# Changing a minibinder against threonine--tRNA ligase

The target is threonine--tRNA ligase from Flavonifractor: MVFGSIERFIGVITEHFAGAFPTWLSPVQVKILTITERADEYAKKVAAALNAQGFRVELDLRNEKIGKKIREAQLEKDPYMLVLGDKEAESGQVAVRHRADGDLGVMSLDAFTAQLKELVDSRSIK

The starting binder: QNEKKEIIKLFVEALKNVVRDAKEEFKEMEKEGASKEEMEEILKIFAKRFIKYIKHFIELLKKMQ

The two are predicted to dock like this:
Amino acid sequence: MVFGSIERFIGVITEHFAGAFPTWLSPVQVKILTITERADEYAKKVAAALNAQGFRVELDLRNEKIGKKIREAQLEKDPYMLVLGDKEAESGQVAVRHRADGDLGVMSLDAFTAQLKELVDSRSIK
Amino acid sequence: QNEKKEIIKLFVEALKNVVRDAKEEFKEMEKEGASKEEMEEILKIFAKRFIKYIKHFIELLKKMQ
């Protein structure tokens, strides 16, 4: 009974997050970053699949170095980044980064989507 | 009702934190001797984040009507 109101939940989030929204509340939940333009069509397909499931996604297809794209996404406090190069496009996988947990490795889009859905549906603080 | 008030409080705090994060980043960049051009690039990132937060909360408020 001590925990159960939305007011207490929001108070806990405010105290612990230091200005970053949890994934379920973030304006952009997933930032998709291409290493080269060869991955652009794959990146668009990944974005479309995530959008179809109701996730808020943004693409960064600029002709820009991947290190700069990653830094800018970190400063925007986007909770998840998908880094997509030739290997990912050819294999149908995604390289996942979380703003707090760092590099989470390579996994299938389906595996990532399932993890994201669980976080969002449970209103996880992550 | 109460949920709306709490989401507005979270939004206000998030906006304050964008300003705080920007001030901290610029302080570090000045310490390290960053160029004016580098600081302007970073300012654009924080401005983009700020605007994105505002747009998102406008959409959330519309959904709660």

Every structure and binding outcome here is computed rather than measured.

## E41N and R49N

Binder Glu41 forms a salt bridge with target Lys68. Binder Arg49 hydrogen-bonds to the target backbone at Gly19 and Leu75 and lies against Glu76 and Lys77. Does asparagine at both positions strengthen or weaken the complex?

It weakens the predicted complex, leaving no reliable binding arrangement; either change could be responsible. The starting design remains the template, the best design so far, which only an improvement replaces.

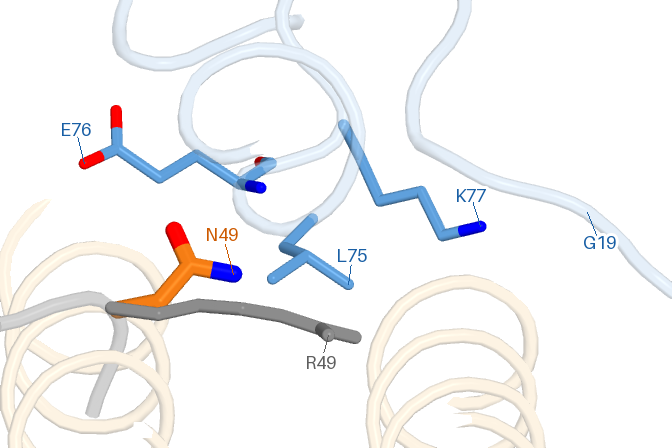
R49N near target Gly19, Leu75, Glu76 and Lys77, with the old side chain gray, the new one orange and target residues blue. The close-ups each come from a single predicted structure, whose polar contacts are dashed; only those that persist from model to model count as bonds in the text.

## R49Q

Binder Arg49, with its hydrogen bonds to the target backbone, now changes alone to glutamine. In which direction, if any, does binding move?

Predicted binding moves downward, and the binder's placement becomes uncertain. Glutamine can donate hydrogen bonds, but this site probably needs arginine's reach or charge.

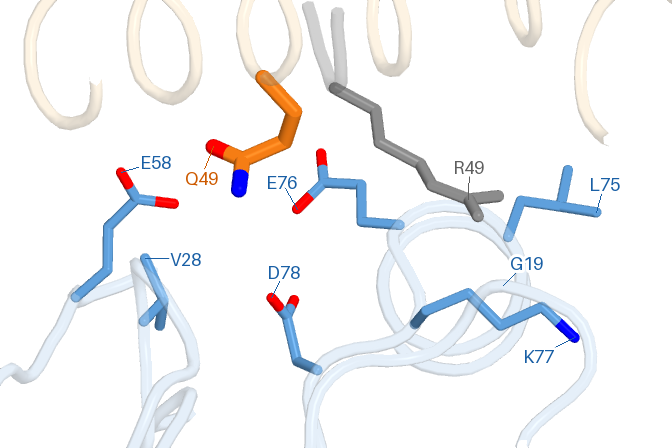
R49Q overlaid on the template's pose, near target Gly19, Leu75, Glu76 and Lys77.

## E3D and R49Y

Binder Glu3, which touches target Ile6, shortens to aspartate, while the backbone-bonding Arg49 becomes tyrosine. How does this affect binding?

It erodes predicted binding, and no dependable complex emerges. Aromatic bulk may be a poor substitute for arginine, though E3D could contribute.

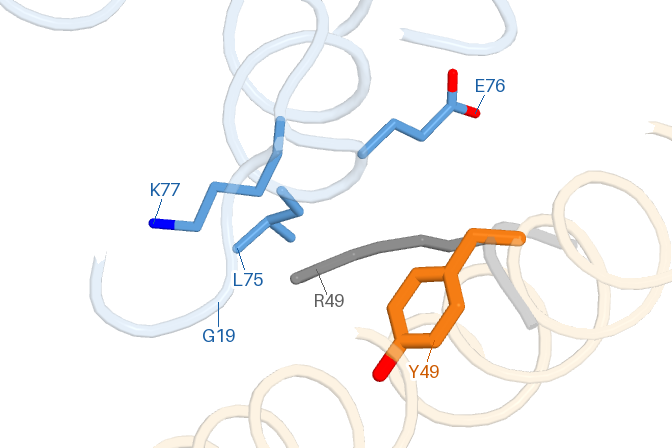
R49Y overlaid on the template's pose, near target Gly19, Leu75, Glu76 and Lys77.

## E41D and Y53L

Binder Glu41, paired with target Lys68, becomes aspartate. Binder Tyr53, resting on target Phe21 and Pro27, becomes leucine. Is binding stronger or weaker?

Weaker, by prediction, with no trustworthy placement. The shorter acid may miss its partner, or leucine may cover the target's rings less well.

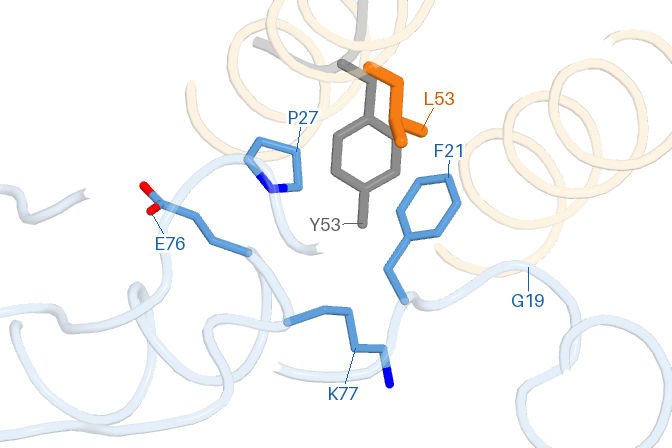
Y53L near target Phe21 and Pro27.

## K52H and Y53M

Binder Lys52 bridges to target Glu58 and Glu76, touches Val28 and sits near Lys31. It becomes histidine, while binder Tyr53, against target Phe21 and Pro27, becomes methionine. Would this variant bind any differently from the template?

Yes, it is expected to bind more weakly, and its position is unresolved. Losing a positive charge, an aromatic contact or both could explain this.

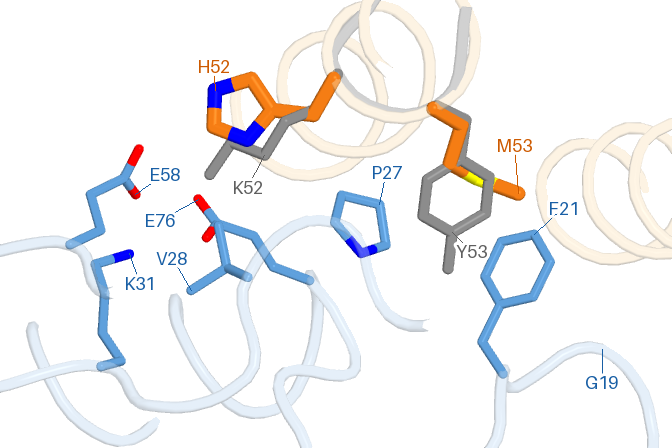
K52H and Y53M overlaid on the template's pose, near target Phe21, Pro27, Glu58 and Glu76.

## N17Q and I45V

Binder Asn17, touching target Gly19, lengthens to glutamine. Binder Ile45, against target Glu72 and Leu75, shrinks to valine. Does the pair strengthen or weaken the complex?

It strengthens the modelled complex, and both changes enter the template. Gln17 still touches target Gly19, while Val45 meets target Glu72 and Glu76. Binder Leu10 loses target Leu25, and binder Glu6 no longer crowds target Glu7. Reduced charge repulsion may help, but neither change can be credited alone.

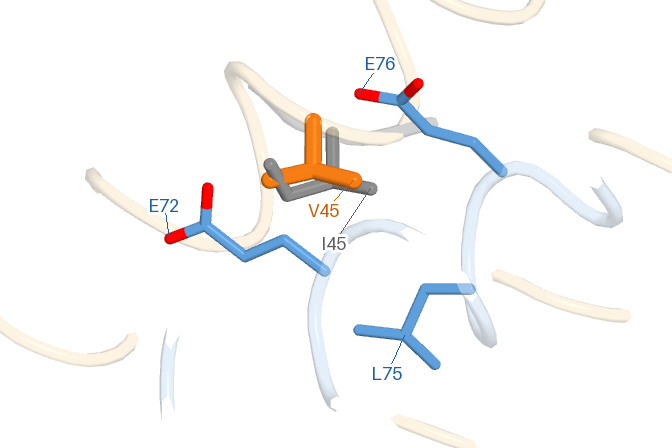
I45V near target Glu72, Leu75 and Glu76.

## E6M and R49A

Binder Glu6, touching target Ile10, becomes methionine. Binder Arg49, still bonded to the target backbone, becomes alanine. Which way, if any, does binding go?

Downward: computed binding deteriorates and the binder shifts. Met6 finds no stable partner, and Ala49 touches only target Glu76. Binder Lys48 loses its bridge to target Glu58. New polar contacts from binder Glu3, Asp21 and Tyr53 apparently fail to compensate.

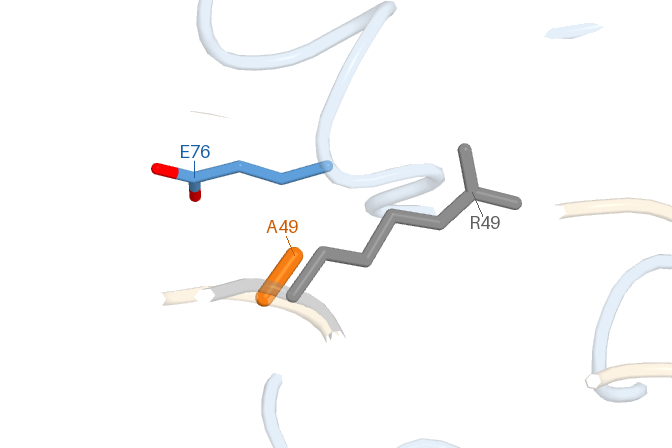
R49A near target Glu76, with the old binder overlaid on the new pose.

## A14D

Binder Ala14, nestled against target Phe17 and Phe21, becomes aspartate. What does that do to binding?

It sharply erodes predicted binding, leaving no credible placement. Pushing a larger, charged group against aromatic rings probably strips away its water without supplying a polar partner.

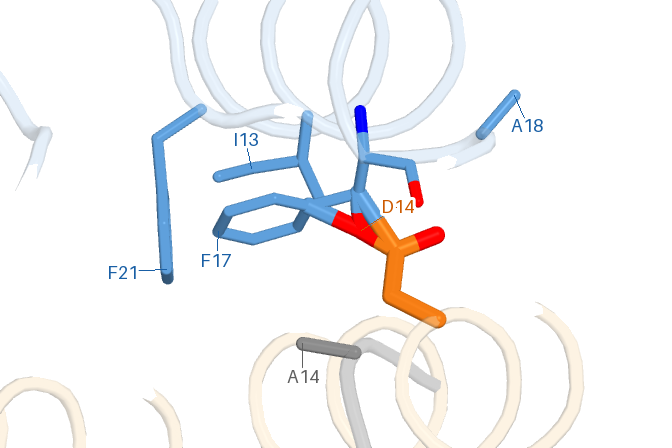
A14D near target Ile13, Phe17, Ala18 and Phe21.

## I7L and H56R

Binder Ile7, which only grazes target Ile10, becomes leucine. Binder His56 becomes arginine; the histidine hydrogen-bonds to the target's Leu25 backbone and touches its Ser26, Pro27 and Arg56. Is binding stronger or weaker?

Much stronger in the prediction, and both changes join the template. Leu7 reaches target Phe3. Binder Arg56 keeps the backbone bond and the contacts with target Pro27 and Arg56, despite the latter's like charge. Better nonpolar packing may contribute, but the two changes' effects cannot be separated.

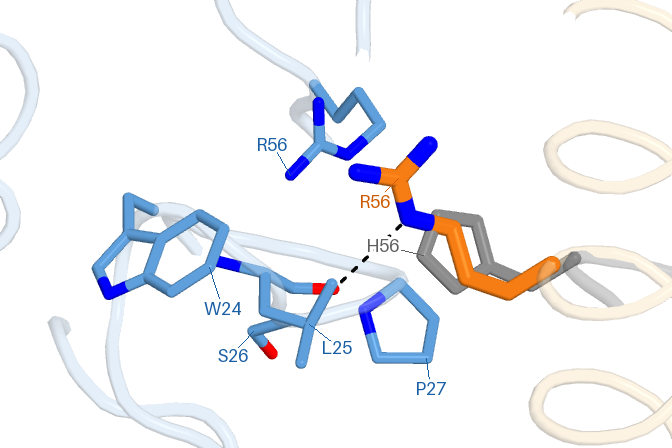
H56R near target Leu25, Ser26, Pro27 and Arg56.

## E25D

Binder Glu25, salt-bridged to target Arg71, becomes aspartate. Would binding differ from the template's?

Yes, it is predicted to be far weaker, with no convincing complex. The charge is unchanged, so the bridge probably needs glutamate's length; aspartate also suits helices less well.

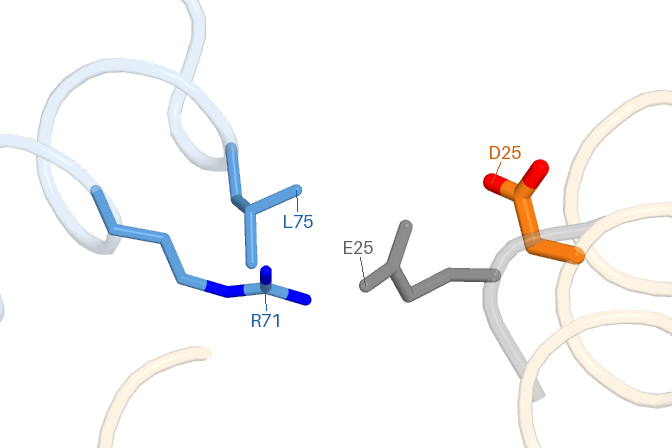
E25D overlaid on the template's pose, near target Arg71 and Leu75.

## E41A and M64V

Binder Glu41, paired with target Lys68, becomes alanine, and binder Met64, against target Phe3, becomes valine. Does this strengthen or weaken the complex?

It weakens the computed complex. Ala41 has no lasting contact, Val64 still touches target Phe3, and binder Arg56 no longer rests against target Arg56. The missing bridge or valine's smaller surface may be responsible.

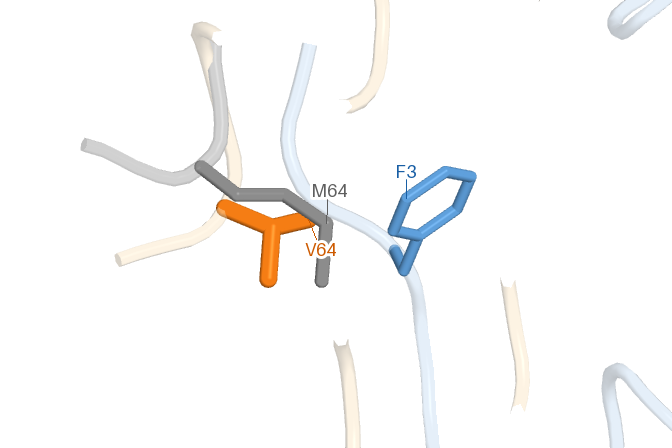
M64V near target Phe3.

## K48R and K52Q

Binder Lys48 bridges to target Glu76, and binder Lys52 to target Glu58 and Glu76. They become arginine and glutamine, respectively. In which direction, if any, does binding move?

Steeply downward in the prediction, with no reliable placement. Removing a positive charge beside two target acids is a plausible cause, although the bulkier Arg48 may also fit poorly.

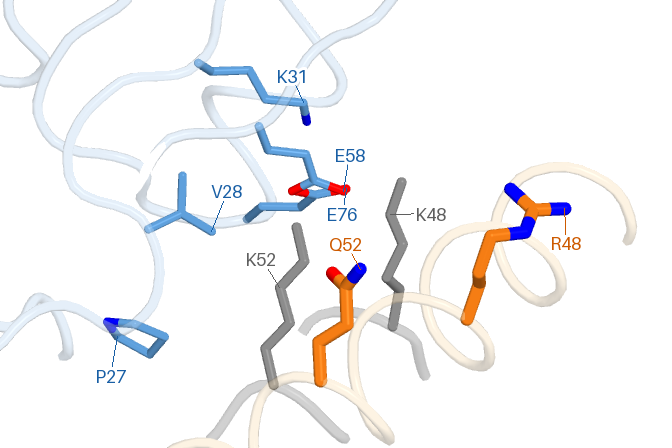
K48R and K52Q overlaid on the template's pose, near target Lys31, Glu58 and Glu76.

## E41Q

Binder Glu41, the partner of target Lys68, becomes neutral glutamine. How does binding respond?

Predicted binding stays about as it is, so the template keeps glutamate. Gln41 hydrogen-bonds to target Glu72, which may offset the lost salt bridge.

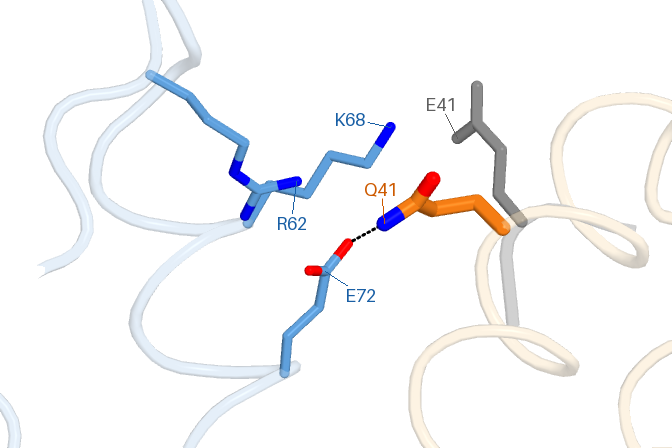
E41Q near target Arg62, Lys68 and Glu72.

## E13L

Binder Glu13, which has no consistent target contact in the template, becomes leucine. Is binding stronger or weaker?

Stronger, as modelled, and the template takes this change. Leu13 settles against target Thr14, probably adding nonpolar contact that glutamate could not sustain.

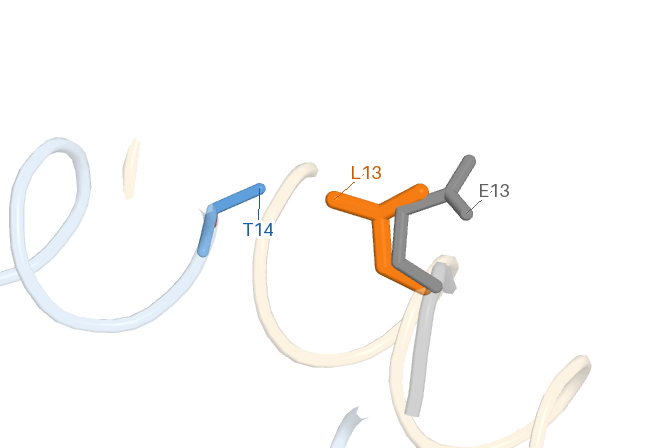
E13L near target Thr14.

## I42P and K48E

Binder Ile42, touching target Leu75, becomes proline. Binder Lys48, now bridging to target Glu58 and Glu76, becomes glutamate. Would this variant bind any differently?

Yes, far more weakly by prediction, with no dependable arrangement. Proline may disrupt the second helix, and the reversed charge probably repels the target's acids; either could suffice.

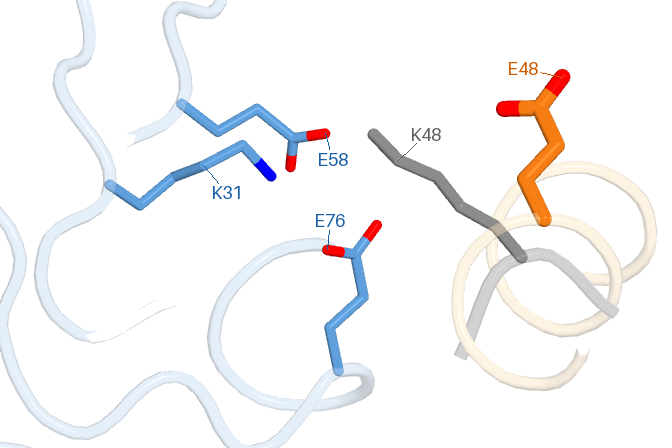
K48E overlaid on the template's pose, near target Lys31, Glu58 and Glu76.

## K44A

Binder Lys44, with no persistent target contact, becomes alanine. Does this strengthen or weaken the complex?

It does neither in the prediction, and the template stands. Ala44 also lacks a stable partner, which likely explains the tolerance. Binder Leu60 gains contact with target Phe3 without evident benefit.

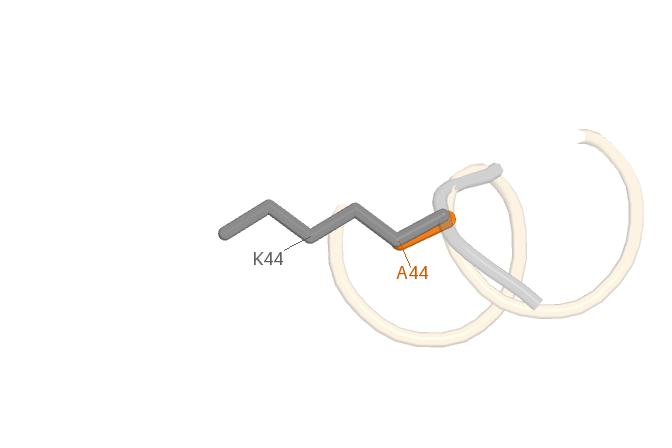
K44A, with no target residue close enough to draw.

## What the predictions favor

The best design overall carries I7L, E13L, N17Q, I45V and H56R, and is predicted to bind far better than the start.

Its sequence: QNEKKELIKLFVLALKQVVRDAKEEFKEMEKEGASKEEMEEILKVFAKRFIKYIKRFIELLKKMQ

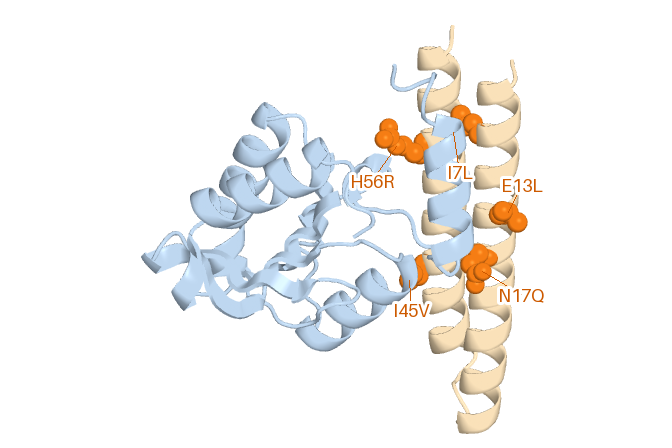
The final complex, with the target pale blue, the binder pale orange and side chains that differ from the start as orange spheres.

On the binder's first helix, the predictions favor nonpolar side chains at 10, 11, 13 and 14, facing target Ile10, Ile13, Thr14 and Phe21. Leucine suits position 13, and small, uncharged alanine suits 14. Position 25 favors glutamate, long enough to reach target Arg71.

On the second helix, they favor Arg49 bonding to the target's Leu75 backbone, lysines at 48 and 52 facing target Glu58 and Glu76, and aromatic Tyr53 against target Phe21 and Pro27. Of these, only Arg49 is tested alone. Binder Leu7 with Arg56, and Gln17 with Val45, are supported as pairs. Position 41 tolerates glutamine, and 44 tolerates alanine.

The predictions disfavor aspartate at binder positions 14 and 25 and every tested replacement of Arg49. Paired changes also caution against removing the positive charge at 48 or 52, losing the ring at 53, or putting proline within the second helix.